# Designing an antibody Fv against a bacterial cupin domain-containing protein

Target (residues written without a prefix): MALFTAPRIEHGPSVTLEDAVMQLLPETGSVEVQRDTPRREHPTHTHPTDEILFIVKGSITFFAEGIEETCHSGGRLYLPKSTPHSSIAGDEGCLYIIALR

Starting Fv (heavy chain H: and light chain L:, each numbered sequentially): VH: EVQLQESGPSLVKPSQTLSLTCSVTGDSIKYRTVSWIRKFPGNKLEYMGYISGDDYTKYHPSLKSRISITRDTSKNQYYLQLNSVTTEDTATYYCARKALQYWGQGTSVTVSS VL: DIVLTQSPATLSVTPGDSVSLSCRASQSVQNLLHWYQQKSHESPRLLIKYASTLLSGIPSRFSGSGSGTDFTLSINSVETEDFGMYFCQQADSNPKTFGGGTKLEIK

Modelled complex:
């Protein structure tokens, strides 16, 4: 799928958690809502599936293959499966949705 | 094409402050992270630290008391300040981005009386 | 700090030779180990990321292998433009650290 050839971030306007969930919810299944406390770090790891991460509140700086970029509220990260990545939440933490694809 | 270019003085006296600029063309630095790295005589490389797109900084522990990394997004520039330099700070200084994939050309700094 | 020990310090070869450069970490860095080339008066150039992934535009004669603590950069049939310094760098733990380098020089 062209969406998941490399990790990338698209920036956009903030939306409510409700709207973001409805936008990302699969026809059947679920999404995960995750909250990171201020400056919470996730060490380098991978996932077996393609993912979209959508930032609802706060920010997160994402470190992966060829990107080191800060994603703010309203931004979304397209993360290909098996991509090594780490992250650090911003000073106000980060509330985000993880949608498997 | 994105380019990074370091600039600043080539000679600094001991105890003074070293101030360097990394100018970025071809891309906005608004959301980006930039790292500073230096190469000592004898080819030893040291990762000095970074500044992220939310202005968060992380520094090498040995430099933390005297280093400052800042940026000005309106000028599309990053800045390195290293206080109280000694001859051991003589090095070529680089800025780099995209997980150290893209490096500037480097600027050589000698610390000498 | 994670210490990366590169060997040999200097490797003298004739163009056409195949060579291997070693990088050993003081503790596991998983596959978060990168290789750089630096020629005289140039900036470092990333060759291989994550131990074995060759960057776009890097000749296929370069390859990388290893995980954990032992890593190898291989050059199959060295060409004249390959002479210079080679550094490994770990991205597993802060501070990020580099190896001391291997100089690849013409015999």
């Amino acid at each position: 799928m062209a969406l998941f050839t490399a990790p990338r971030i698209e920036h956009g306007p903030s939306v409510t958690l409700e709207d973001a969930v409805m936008q990302l919810l699969p026809e059947t299944g679920s999404v995960e809502v995750q909250r990171d406390t201020p400056r919470r770090e996730h060490p380098t790891h991978t996932h077996p599936t393609d993912e979209i991460l959508f930032i609802v509140k706060g920010s997160i700086t994402f470190f992966a293959e060829g990107i080191e970029e800060t994603c703010h509220s309203g931004g979304r990260l397209y993360l290909p499966k098996s991509t090594p990545h780490s992250s650090i939440a911003g000073d106000e933490g980060c509330l985000y949705i993880i949608a498997l694809r | 094409e994105v380019q990074l270019q370091e600039s600043g003085p080539s000679l600094v006296k001991p105890s003074q402050t070293l101030s360097l600029t990394c100018s970025v063309t071809g891309d906005s630095i608004k959301y980006r992270t930039v790292s500073w790295i230096r190469k000592f005589p004898g080819n030893k490389l040291e990762y000095m630290g970074y500044i992220s797109g939310d202005d968060y900084t992380k520094y090498h522990p040995s430099l933390k008391s005297r280093i400052s990394i800042t940026r000005d997004t309106s000028k599309n520039q990053y800045y390195l300040q290293l206080n109280s330099v000694t001859t051991e700070d003589t090095a070529t200084y680089y800025c780099a981005r995209k997980a150290l994939q893209y490096w500037g050309q480097g600027t050589s700094v000698t610390v000498s009386s | 700090d994670i210490v990366l020990t590169q060997s040999p310090a200097t490797l003298s070869v004739t163009p056409g030779d195949s060579v291997s450069l070693s990088c050993r970490a003081s503790q596991s860095v998983q596959n978060l180990l990168h290789w750089y080339q630096q020629k005289s008066h140039e900036s470092p150039r990333l060759l291989i990321k994550y131990a074995s992934t060759l960057l776009s535009g890097i000749p296929s004669r370069f390859s990388g292998s290893g995980s954990g603590t032992d890593f190898t950069l291989s050059i199959n049939s060295v060409e004249t433009e390959d002479f210079g310094m080679y550094f490994c760098q770990q991205a597993d733990s802060n501070p990020k650290t580099f190896g001391g380098g291997t100089k690849l020089e013409i015999k």

All structures here, and all gains or losses in binding, are computed rather than measured.

## The heavy-chain loops and the target's strands

Problem: True or false: H:Y50R + H:Y56F is predicted to weaken binding.

Solution: True, predicted binding is weaker. In CDR-H2, H:R50 still lies against F63, and H:F56 keeps R39 while adding I88. However, H:D54 loses its salt bridge to R39, and a charged arginine may suit the nonpolar F63 less than tyrosine does. The starting design stays.

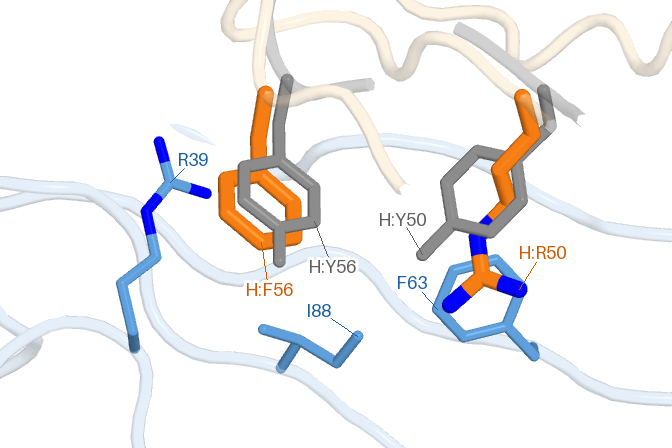
H:Y50R and H:Y56F near R39, F63 and I88, with old side chains gray, new ones orange and target residues blue. Only one of the repeated predictions is pictured each time, with dashes for its possible hydrogen bonds; the description keeps to bonds found in a majority of the models.

Problem: Is H:G53L + L:L32H a predicted upgrade?

Solution: No, a large predicted downgrade. The Fv docks differently: H:53 exchanges a backbone hydrogen bond to T70 for contact with F63, and L:32, in CDR-L1, moves from T44 to A6 and R8. The original pose may lack room for leucine at H:53.

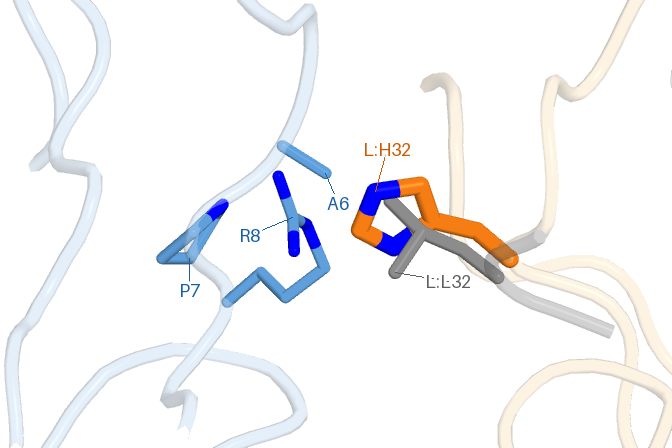
L:L32H near A6, P7 and R8, with the designs superimposed.

Problem: True or false: H:T33R + H:Y56W + H:A99Y strengthens predicted binding.

Solution: False; it gets much weaker, and no reliable pose emerges. H:T33 in CDR-H1 and H:A99 in CDR-H3 both hydrogen-bond to E68 in the starting design, so large replacements plausibly crowd that strand.

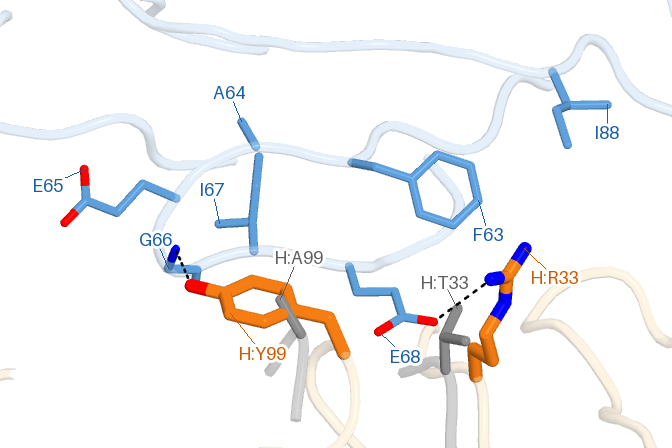
H:T33R and H:A99Y beside the F63–E68 stretch and I88.

Problem: Identify the predicted impact of H:Y56E + H:A99K on binding strength.

Solution: Predicted strength drops sharply, leaving the placement uncertain. The new charges look complementary to R39 and E68, but may not compensate for losing a ring and lengthening a closely packed alanine.

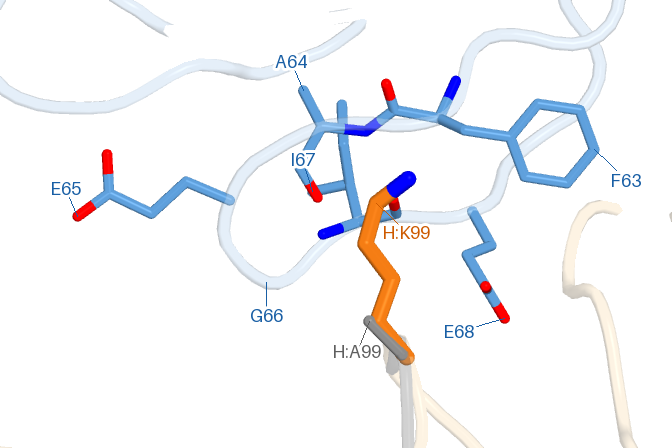
H:A99K overlaid on the earlier pose beside F63–E68.

Problem: True or false: H:T33V makes the Fv a weaker binder in the prediction.

Solution: False, it is predicted to be stronger and becomes the best design so far. Valine replaces threonine's hydroxyl with a methyl group. It gives up one hydrogen bond to E68, keeps the backbone pairing, and adds packing against F63. The aromatic neighbor apparently favors a nonpolar group of similar size.

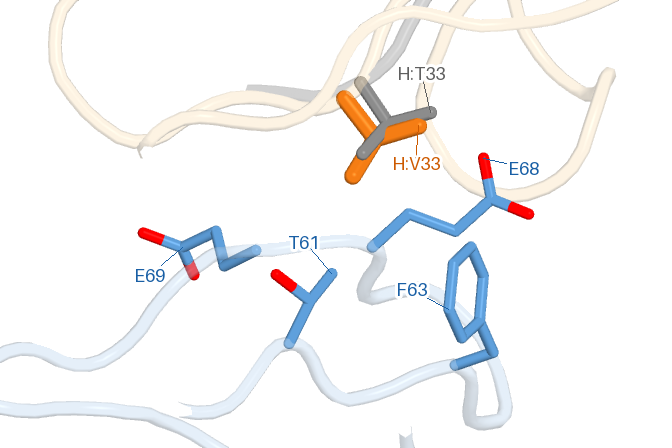
H:T33V among T61, F63, E68 and E69.

Problem: Is H:G53R + H:D54L + H:Y56G an upgrade in the model?

Solution: No, a steep predicted downgrade with no dependable pose. H:G53 and H:D54 had hydrogen-bonded to T70, H:D54 also to S59, and H:Y56 had covered R39 and I88. Altering all three probably disrupts the fit of CDR-H2.

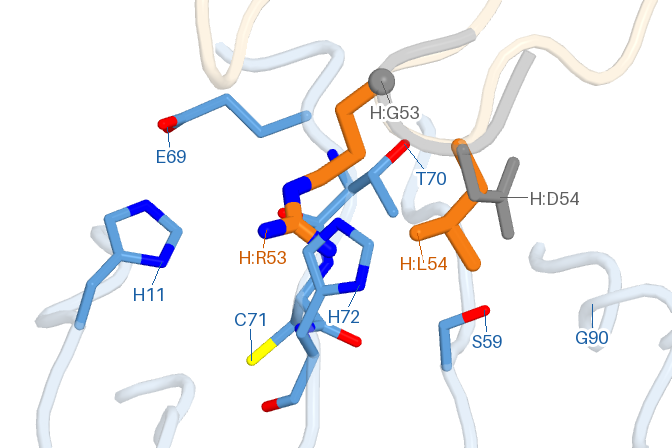
H:G53R and H:D54L overlaid on the earlier pose near S59, T70 and H72.

Problem: True or false: H:Y50R + L:K49R is expected to strengthen binding.

Solution: False; predicted binding weakens. Arginine again sits against F63. Framework residue L:49 keeps its charge but loses its salt bridge to E65 and only grazes G66, while H:D54 loses a backbone hydrogen bond to T70. Equal charge does not guarantee equal geometry.

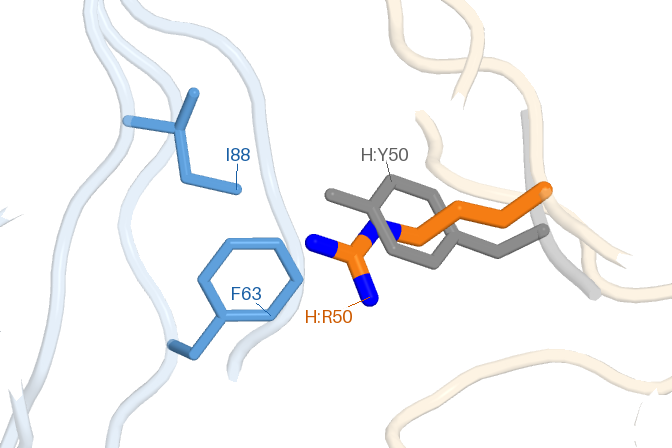
H:Y50R beside F63 and I88.

Problem: Identify the impact of H:Y31M + H:Y56R on computed binding strength.

Solution: Computed strength falls greatly, and the complex cannot be modelled with confidence. The ring of H:Y31, in CDR-H1, had rested on H11 and H72, which flexible methionine may cover poorly. Arginine at H:56 could also repel R39.

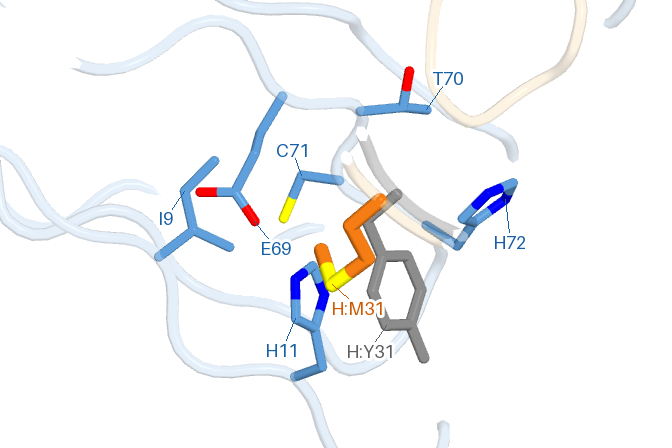
H:Y31M overlaid on the earlier pose near H11, T70 and H72.

Problem: True or false: H:Y31F + H:S52F + H:Y56S weakens predicted binding.

Solution: True, by a wide margin, and the pose changes. H:F31 moves to E41, P43, F63 and I88, H:52 leaves T61 for E65 and P84, and H:S56 merely brushes P84. These new contacts apparently cannot replace the original arrangement.

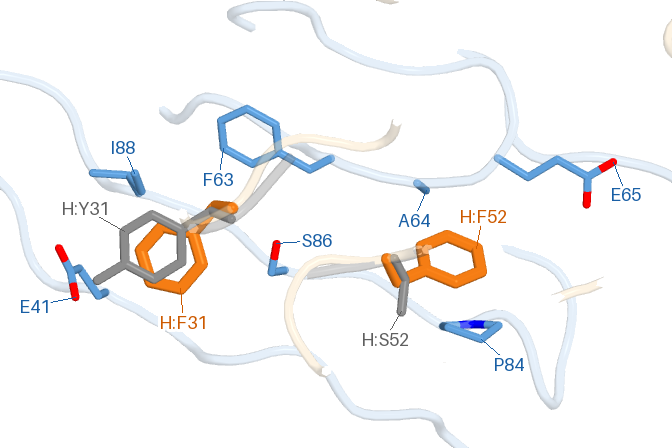
H:Y31F and H:S52F near E41, F63, E65, P84 and I88, with the designs superimposed.

## The light chain, CDR-H3 and the target's loops

Problem: Is H:A99G + L:D92Y a predicted upgrade?

Solution: Yes, a predicted upgrade, and both substitutions carry forward. Glycine stops packing against E68 but retains the backbone hydrogen bond. In CDR-L3, aspartate had no stable contact, whereas L:Y92 rests on T44 and hydrogen-bonds to it through the backbone. That added contact is a plausible cause, though neither substitution is tested alone.

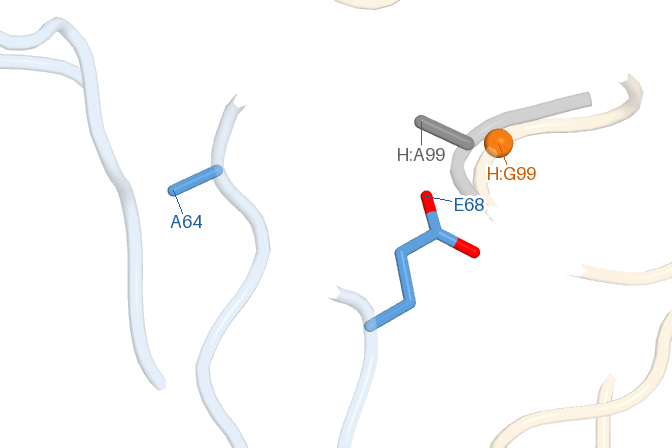
H:A99G beside A64 and E68.

Problem: True or false: H:Y56D + L:K49N + L:Y50N improves modelled binding.

Solution: False; modelled binding declines. H:D56 forms a salt bridge with R39 but gives up the packing on R39 and I88. Both asparagines hydrogen-bond to E65, at the cost of lysine's salt bridge and the packing of L:Y50 in CDR-L2. Short polar side chains seem a poor exchange here.

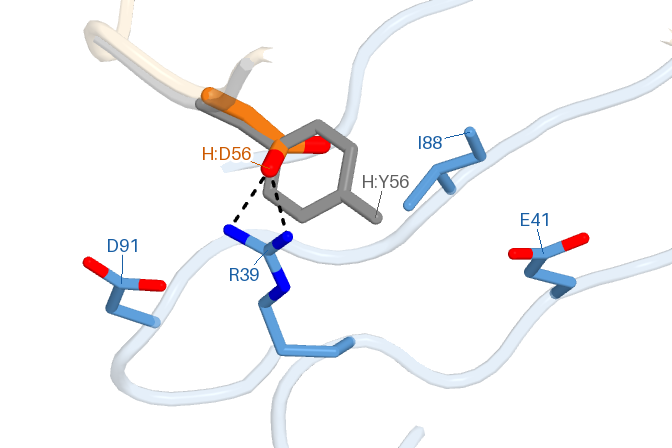
H:Y56D near R39, E41, I88 and D91.

Problem: Identify the predicted impact of L:L32W on binding strength.

Solution: Predicted strength decreases greatly. Tryptophan touches T44 and P84 just as leucine does, so the contacts do not explain the loss. The ring may simply be too bulky.

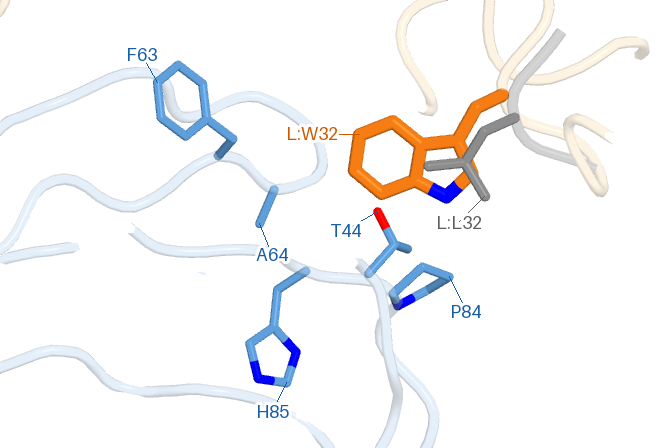
L:L32W near T44, F63 and P84.

Problem: True or false: H:Q101R + L:L32V + L:N94K is predicted to make a weaker binder.

Solution: False, predicted binding is stronger, and this candidate becomes the best design so far. H:101 goes from no lasting contact to a salt bridge with E65. L:94, which only skimmed F63, now packs against it and hydrogen-bonds to S86. The smaller L:V32 keeps P84 and releases T44. Elsewhere, H:K98 pairs with the backbone of G66 and H:D54 bridges to R39, although contacts with S59, T61 and H72 are lost. The credit cannot be divided among the three substitutions.

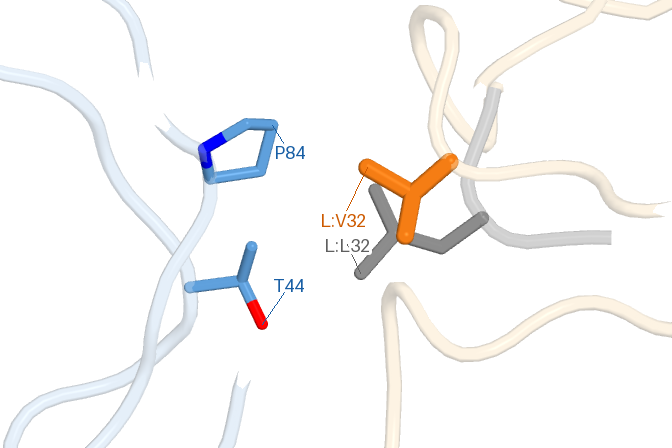
L:L32V beside T44 and P84.

## The aromatic and charged contacts across the site

Problem: Is H:Y31Q + H:V33Y + H:Y56A an upgrade in the prediction?

Solution: No, a major predicted downgrade, without a credible pose. It removes the ring against H11, E69 and H72 and the ring against R39 and I88. It also puts tyrosine where valine fits against F63 and E68, probably overfilling that space.

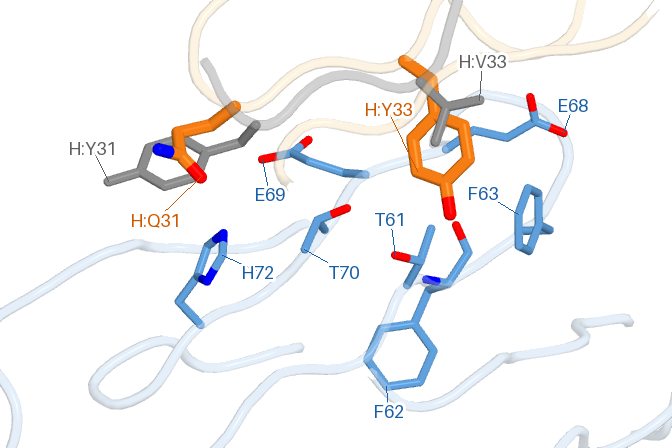
H:Y31Q and H:V33Y near F63, E68, E69 and H72.

Problem: True or false: H:K58R + L:A91T + L:Y92T strengthens computed binding.

Solution: False; computed binding gets weaker. Arginine preserves the CDR-H2 salt bridge to E41, but neither threonine holds on to T44, which L:A91 had grazed and L:Y92 had gripped. Contacts with G66 and P84 also disappear, suggesting that the loss comes from the target's loops.

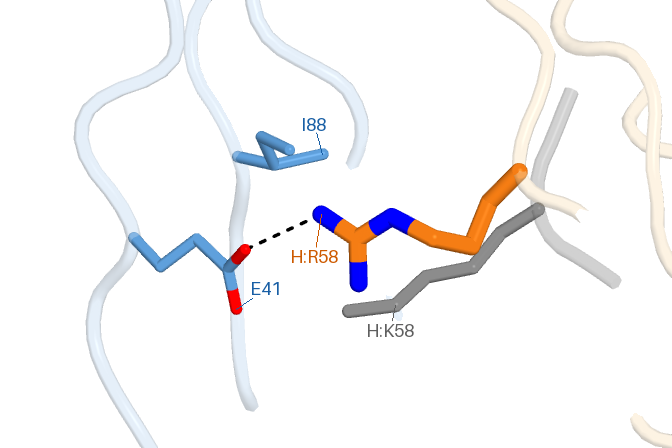
H:K58R beside E41 and I88.

Problem: Identify the expected impact of H:Y50V + H:G53D + H:K58R on binding strength.

Solution: Expected strength falls steeply, and no pose is trustworthy. Valine may be too short to cover F63 as tyrosine does, and aspartate adds bulk and charge where glycine approaches T70.

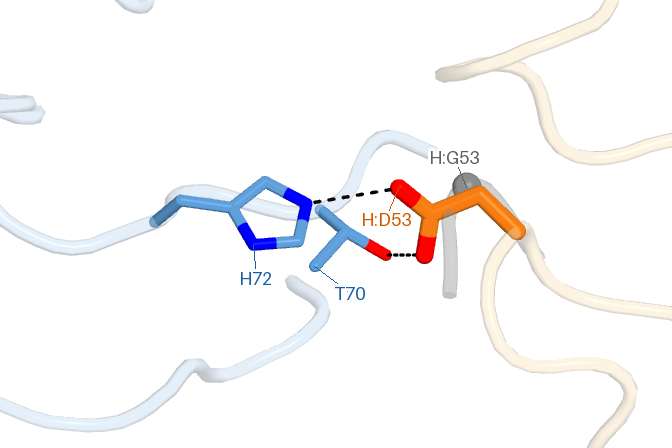
H:G53D near T70 and H72.

Problem: True or false: H:Y50I + H:Y56D makes the Fv a weaker binder in the model.

Solution: True, predicted binding is far weaker. Isoleucine still touches F63. H:D56 pairs with R39, but H:D54 loses its own bridge to that arginine, and the I88 contact vanishes. Backbone bonds from H:V33 to E68 and H:K98 to G66 also break, suggesting that the two tyrosines help seat the whole heavy chain.

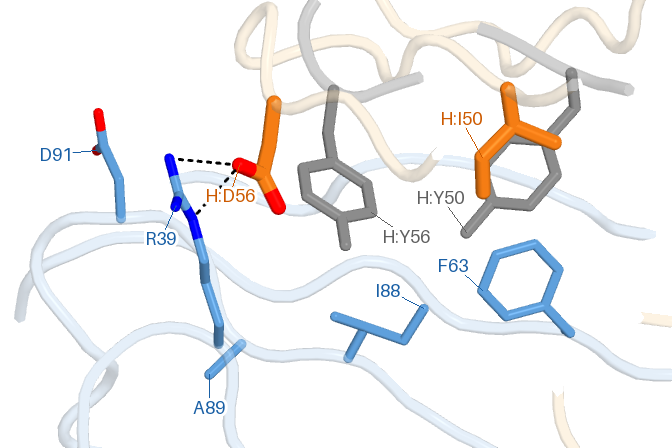
H:Y50I and H:Y56D near R39, F63 and I88.

## What the target wants

The best design overall carries H:T33V + H:A99G + H:Q101R + L:L32V + L:D92Y + L:N94K. It is predicted to bind far better than the start, with a confidently modelled interface.

Final sequence: VH: EVQLQESGPSLVKPSQTLSLTCSVTGDSIKYRVVSWIRKFPGNKLEYMGYISGDDYTKYHPSLKSRISITRDTSKNQYYLQLNSVTTEDTATYYCARKGLRYWGQGTSVTVSS VL: DIVLTQSPATLSVTPGDSVSLSCRASQSVQNVLHWYQQKSHESPRLLIKYASTLLSGIPSRFSGSGSGTDFTLSINSVETEDFGMYFCQQAYSKPKTFGGGTKLEIK

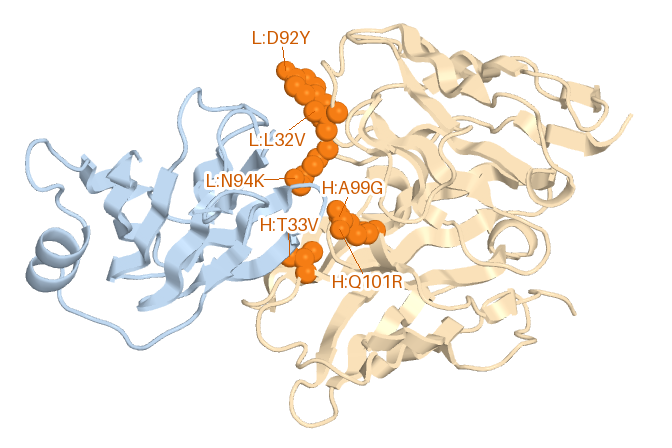
The final complex, with the target pale blue, the binder pale orange and substituted side chains as orange spheres.

The predictions favor keeping the heavy chain close against the E68–T70 strand, with backbone hydrogen bonds from H:Y31, H:V33 and H:G53. They favor a small nonpolar side chain at H:33, beside F63, and minimal bulk at H:53 and H:99.

Tyrosines supply much of the packing: H:Y31 on H11 and H72, H:Y50 on F63, H:Y56 on R39 and I88, L:Y50 on E65 and P84, and L:Y92 on T44. Every candidate replacing one is predicted to bind worse, though always with other substitutions present.

The favored design meets the target's glutamates with positive charges: H:R32 for E69, H:K58 for E41, H:R101 and L:K49 for E65, and L:K96 for E68. H:D54 answers R39, while L:K94 reaches F63 and S86.

The predictions argue against tryptophan at L:32, where valine or leucine is accommodated, against crowding the strand, and against trading a well-packed ring for a charge that only looks complementary.